# Minibinder edits against superoxide dismutase [Fe]

The target is superoxide dismutase [Fe].

Target sequence: MSFQLPQLPYAYNALEPHISKETLEFHHDKHHATYVNKLNGLVKGTEQEHKTLEELIKQKPTQAIYNNAAQAWNHAFYWKCMCGCGVKPSEQLIAKLTAAFGGLEEFKKKFTEKAVGHFGSGWCWLVEHDGKLEIIDTHDAVNPMTNGMKPLLTCDVWEHAYYIDTRNNRAAYLEHWWNVVNWKFVEEQL

Starting binder sequence: QLTEADLERLRRIFEEAEDHEEFQRGLREQYDSFDEEDKQEYQEKVWELLEEYRNNGEDREFLFQ

Co-folded model of the target and the binder:
């Protein structure tokens, strides 16, 4: 069995003007695809070939398998965290974000601060951990599910996520990204 | 301010890392050793070197992910 590159949940231009079609073409068709292809090469002919991405992440058979499985999972999740659909968070989600962070705008500010301030390649996450909402960042491929955390929202802060559109300006990327967050998907993860 | 030894260590991280994870780990270890003012200078220097390596056609694509 081989792992498959999932289709984008929308057209390549669906996130414009916030994230360009060119960015999605490289990000999905080159970077995400490479993680899937490397994972397939690493697991071929072994028992790992028949496991899910989540099993590989939790079991961490090797660092190389973990890194590629986690990046494949992280990118698939990231695409679902976005849409060109203009949805707004529900009153229920806003109440939860208010209780945890002081309001929707205060949540966005804290998340942005964490994402922009993350040194190097990585991810910024909204997670649920022991019934509480937390904002965390992770290095490189690291995925929070192995620490008992449930991912609710992620933003990719690897350079490949934004360099085509904003060069080294991660803050500008985050400002654009907020306009394409799929709040319905986030609520479904609660 | 970054010292000449700091800059020499940074260049060795660029030259000697064998994959993206090793590269990022090396950068973070050095970055974490600095106060806030030097962290800013370090970030700028890392970006300058990334562009230098990108422009010189080095066969080290893992640096630019």

All structures and effects on binding described here come from computation, with no measurement behind them.

## H20P

Binder H20, in the second helix, hydrogen-bonds to target S121 and rests against target W158. With proline here, the mutant is predicted to bind far worse, and no reliable binding pose emerges. Proline cannot donate a hydrogen bond and tends to bend helices, so both the contact and its support probably suffer.

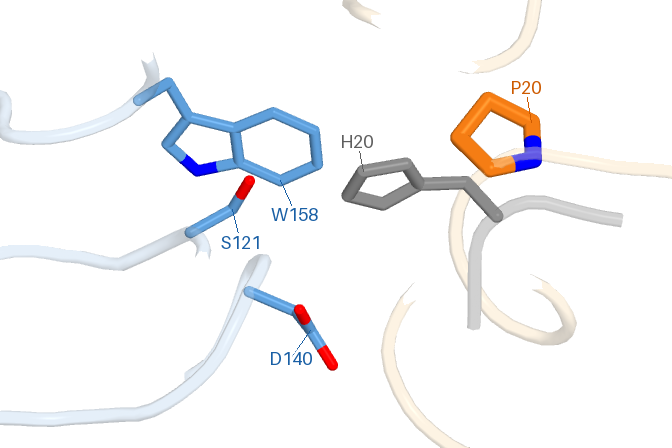
H20P near target S121, D140 and W158, with the old side chain gray, the new one orange and target residues blue. Here and below, any dashes link polar atoms that lie close in one sampled model; the text follows the consensus of the predictions, so the two can differ.

## E51Q

In the binder's third helix, E51 forms a hydrogen bond with target Y163. The edit is predicted to be very harmful, leaving the binder's placement uncertain. Glutamine is similar in shape but neutral, which suggests that a charged carboxylate is the better partner for the tyrosine hydroxyl.

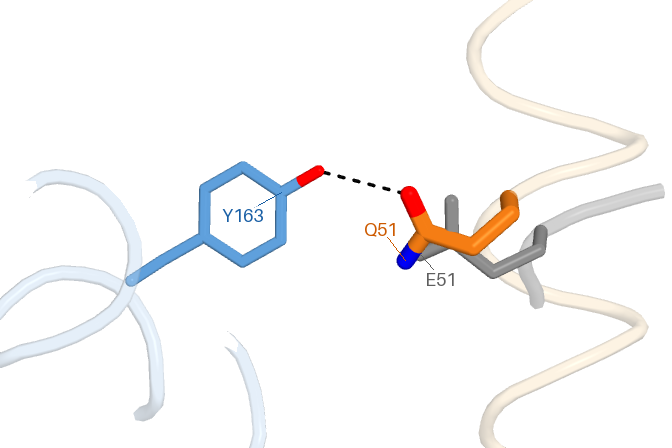
E51Q beside target Y163.

## Y31H

Binder Y31, in the second helix, lies against target F119. This mutant is predicted to bind much worse and has no dependable pose. Histidine's smaller, more polar ring probably covers the phenylalanine poorly.

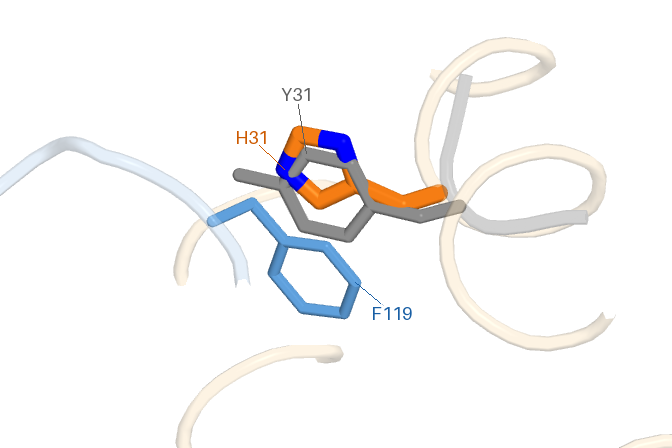
Y31H beside target F119.

## Q65V

The binder's C-terminal Q65 packs against target W158 and uses its backbone to hydrogen-bond with target E159 and H160. Valine is predicted to be harmless but no improvement, so it is not kept. The W158 packing and the backbone bond to E159 persist, while bonding to H160 disappears. The glutamine amide seems dispensable.

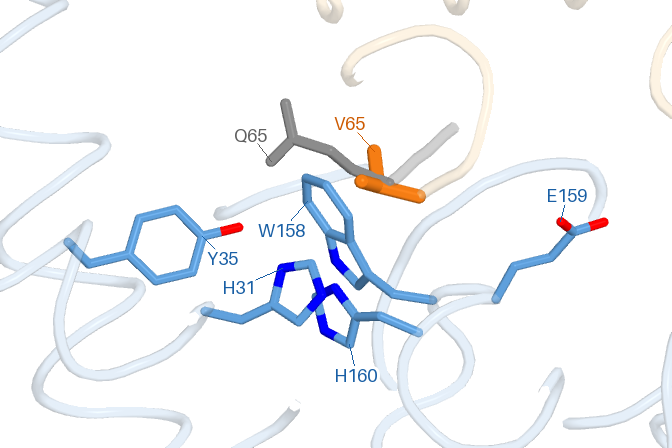
Q65V with target H31, Y35, W158, E159 and H160.

## L27Y

L27, in the binder's second helix, also touches target F119. Tyrosine here is predicted to bind far worse, and the complex cannot be modelled with confidence. A bulkier ring with a polar tip may not fit the space that leucine fills.

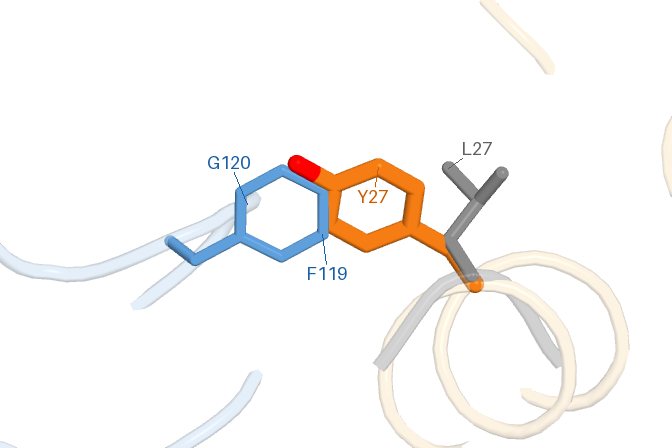
L27Y, overlaid on the earlier design's pose, with target F119 and G120.

## Y42D/W47L

Both residues belong to the binder's third helix, where Y42 contacts target F119 and W47 contacts target N168. Together the edits are predicted to be very harmful, and no trustworthy pose remains. Aspartate puts a charge where a ring met a hydrophobic partner, and leucine offers less surface than tryptophan. Either could be responsible.

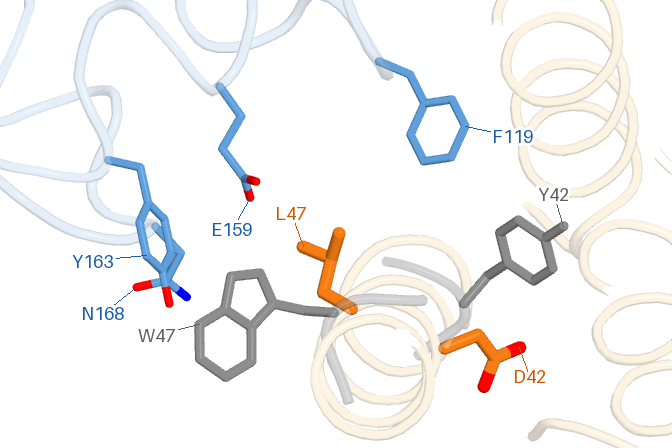
Y42D/W47L, overlaid on the earlier design's pose, with target F119, E159, Y163 and N168.

## L27V/Y31F

Binder L27 and Y31 both pack against target F119. Although the substitutions are conservative, the mutant is predicted to bind much worse, with no clear docking arrangement. Valine shortens the reach and suits helices less well, while phenylalanine drops a hydroxyl. Their effects cannot be separated, but hydrophobic character alone appears insufficient here.

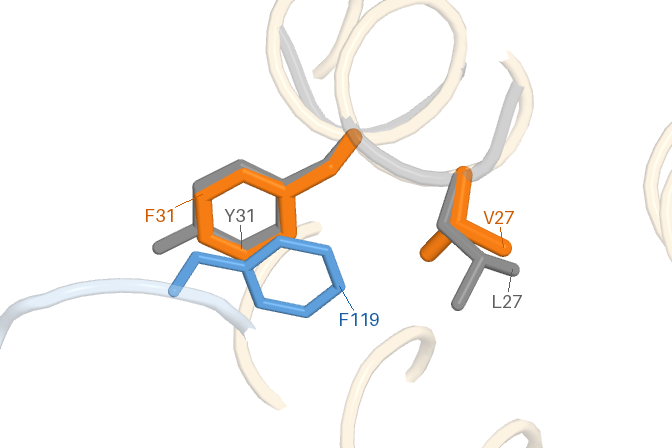
L27V/Y31F, overlaid on the earlier design's pose, with target F119.

## D59S

D59 sits in the loop after the binder's third helix and makes no lasting contact with the target. The mutant is predicted to bind better and replaces the starting design as the current lead. Serine makes no lasting contact either, so direct interactions do not explain the gain. A change in the loop's shape or charge is one possibility.

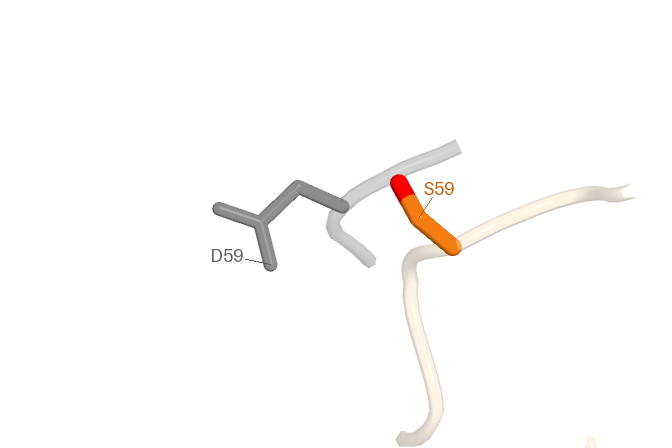
D59S, with no target residue close enough to draw.

## E51I/E61Y

In the current lead, binder E51 both hydrogen-bonds to and packs against target Y163, while binder loop residue E61 has no consistent partner on the target. The pair of edits is predicted to be very harmful and yields no credible pose. Losing the carboxylate at 51 could be enough, as E51Q suggests, but E61Y may contribute.

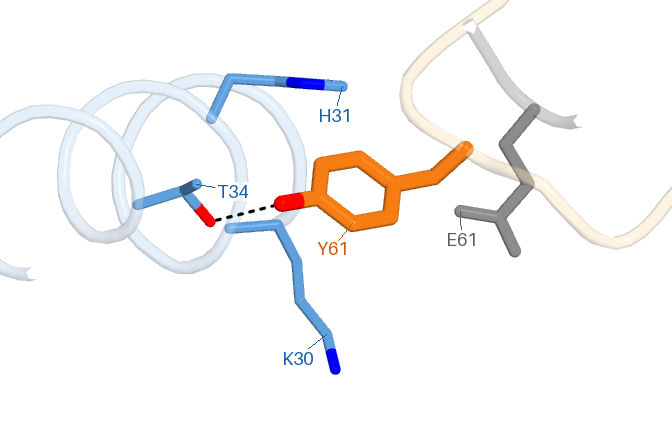
E61Y with target K30, H31 and T34.

## L50K

Binder L50, in the third helix, only grazes target E159. Lysine is predicted to be helpful, and the current lead becomes L50K/D59S. K50 forms a salt bridge with E159, which probably explains the gain, since a long, positive side chain suits this acidic neighbor. The benefit comes even though binder E51 now sits close to the like charge of E159.

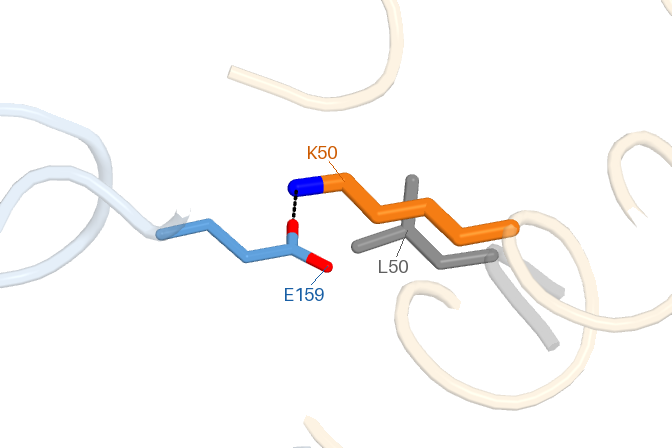
L50K beside target E159.

## E61A

In the current lead, binder E61 now reaches from its loop to form a salt bridge with target K30. With alanine, the mutant is predicted to bind worse. A61 makes no stable contact, and binder R54 loses a hydrogen bond to target Y163. The unfavorable approach of binder E51 to target E159 also disappears, but apparently does not make up for the lost bonds.

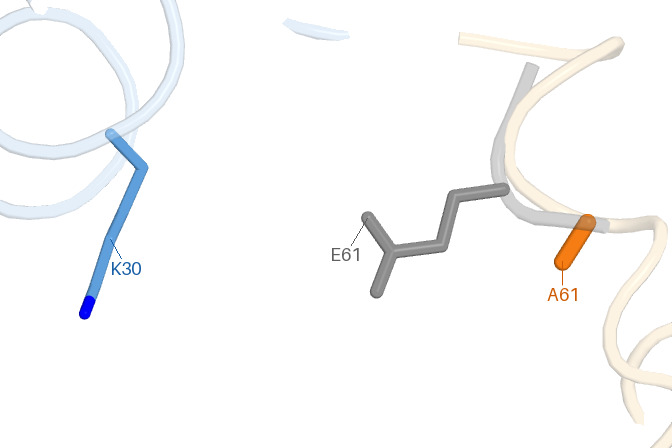
E61A beside target K30.

## Q65W

Binder Q65 rests on target W158, with its backbone bonded to target E159 and H160. Tryptophan is predicted to be harmful. It keeps those interactions and adds packing against target H31, and binder E51 no longer crowds E159. However, the salt bridge from binder E61 to target K30 is lost. The large ring may shift the binder's tail, a cost that the smaller valine seems to avoid.

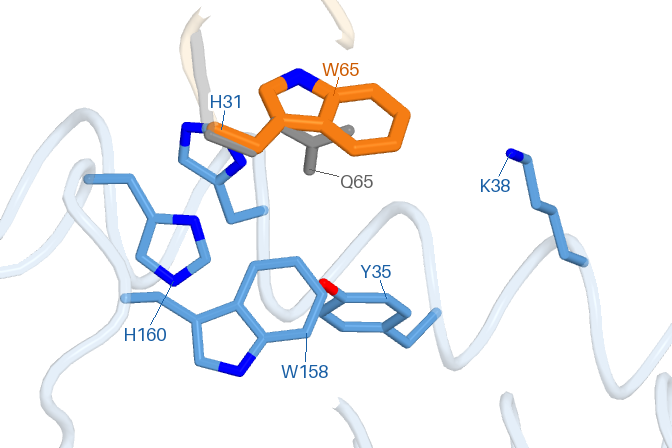
Q65W with target H31, Y35, K38, W158 and H160.

## K50I

Binder K50 supplies a salt bridge to target E159. Replacing it with isoleucine gives a mutant predicted to bind far worse. I50 scarcely reaches E159, and binder E51 moves clear of that charge but stops packing against target Y163. Binder Q24 also shifts its packing from target S121 to G120. As with leucine, a hydrocarbon side chain cannot pair with E159, and isoleucine's branching near the backbone may add a further penalty in the helix.

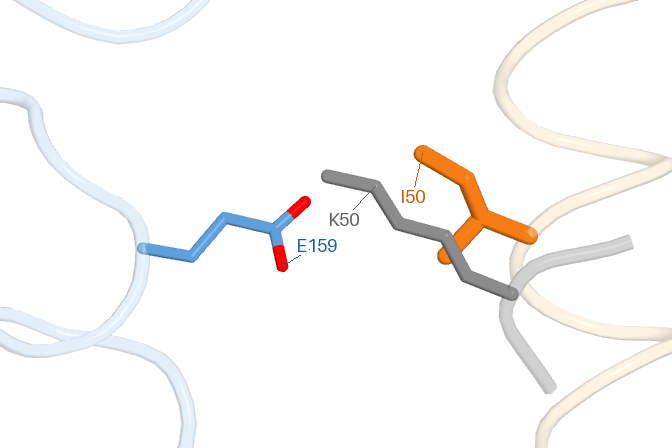
K50I beside target E159.

## E44Q

E44, in the binder's third helix, has no persistent contact with the target. The edit is predicted to leave binding essentially unchanged and is not carried forward. Q44 does not engage the target either, so the charge here seems to matter little.

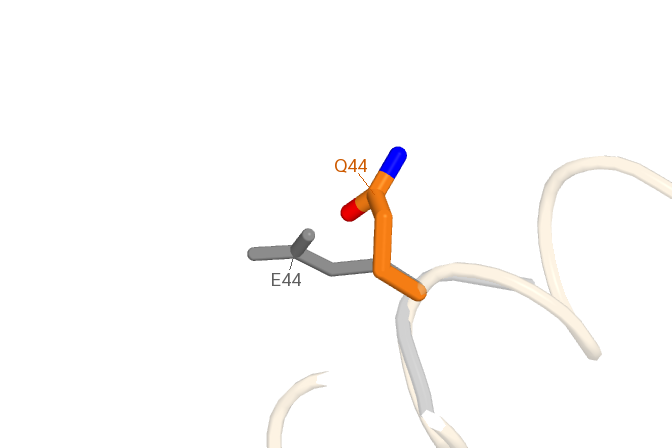
E44Q, with no target residue near enough to show.

## Q24L/R28E

In the binder's second helix, Q24 hydrogen-bonds to the backbone of target S121 and packs against S121 and D140. Binder R28 lies against target F119 and H139 and forms a salt bridge with D140. The mutant is predicted to bind much worse, and its pose is unresolved. Leucine's side chain cannot hydrogen-bond, and glutamate would repel D140, so either edit could account for the loss.

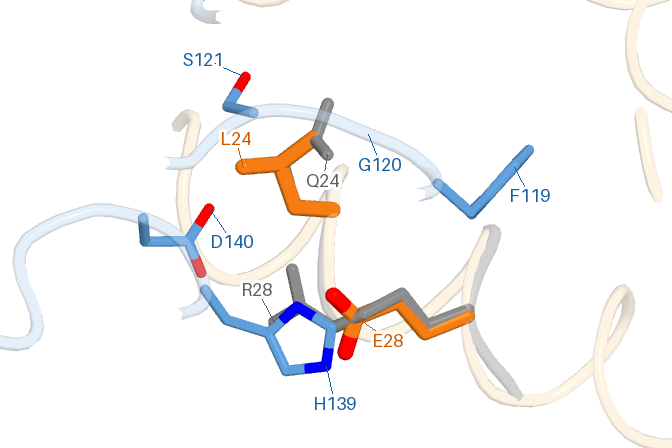
Q24L/R28E, overlaid on the earlier design's pose, with target F119, G120, S121, H139 and D140.

## E21Y/Q43E

Binder E21, in the second helix, hydrogen-bonds to target N67, and binder Q43, in the third, touches target F119. This combination is predicted to bind better, so both edits join the current lead. Y21 spreads across target N67, D140 and W158, while E43 keeps the F119 contact. Binder Q65 gains packing against target H31, and binder E51 loses both its closeness to target E159 and its packing on target Y163. The broad tyrosine ring, replacing an acid near D140, is a plausible source of the gain, but neither edit is tested alone.

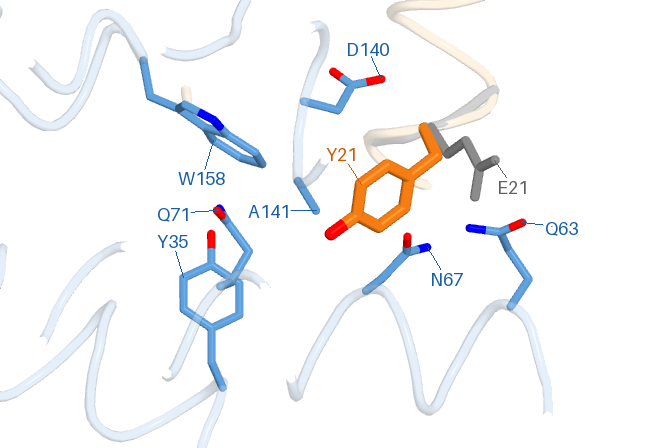
E21Y with target Y35, Q63, N67, Q71, D140, A141 and W158.

## Q24T/E43M

In the current lead, binder Q24 hydrogen-bonds to the backbone of target S121, and binder E43 rests against target F119. These edits are predicted to be very harmful and are dropped. T24 bonds to target D140 instead, as binder H20 now does too, and M43 still touches F119. Binder E61 loses its salt bridge with target K30. Threonine may be too short to reach the S121 backbone, though a cost from methionine cannot be excluded.

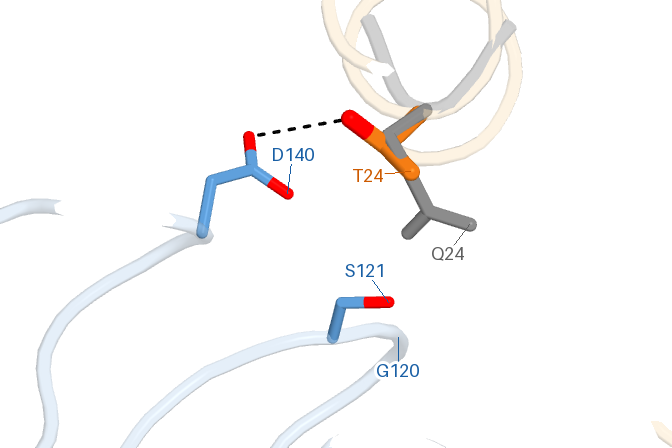
Q24T with target G120, S121 and D140.

## The final design: E21Y/Q43E/L50K/D59S

The best design overall carries these four edits. It is predicted to bind far better than the starting binder, and its interface is modelled with confidence.

Final binder sequence: QLTEADLERLRRIFEEAEDHYEFQRGLREQYDSFDEEDKQEYEEKVWELKEEYRNNGESREFLFQ

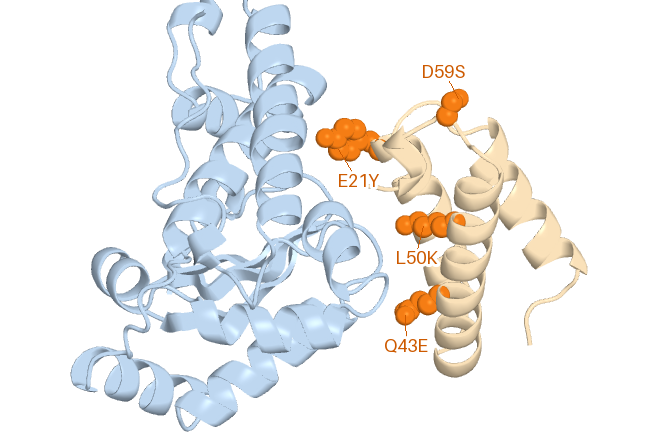
The final complex, with the target pale blue, the binder pale orange and side chains that differ from the start shown as orange spheres.

## What the predictions favor

Target F119 appears to need closely fitted packing, supplied by binder L27, R28, Y31, Y42 and E43. The predictions favor keeping leucine at 27 and tyrosine at 31, and disfavor replacing Y42 together with W47, which covers target Y163, R167 and N168.

Around target S121, D140 and W158, they favor a mix of rings and polar groups: binder H20 and Q24 for hydrogen bonds to S121, R28 for a salt bridge to D140, and Y21, supported only alongside E43, for broad packing.

Elsewhere they favor well-placed charges. Binder K50 and R54 pair with target E159, binder E51 offers a carboxylate to target Y163, and binder E61 pairs with target K30. Serine is preferred to aspartate at binder position 59, for reasons the contacts leave open. Position 65 bonds through its backbone and accepts glutamine or valine, while position 44 tolerates losing its charge.

The changes to avoid are proline at binder position 20, a hydrophobic residue at 50, loss of the acid at 51 or 61, and a bulky ring at 27 or 65. Replacing Q24 or R28 also looks risky, although that evidence comes only from paired edits.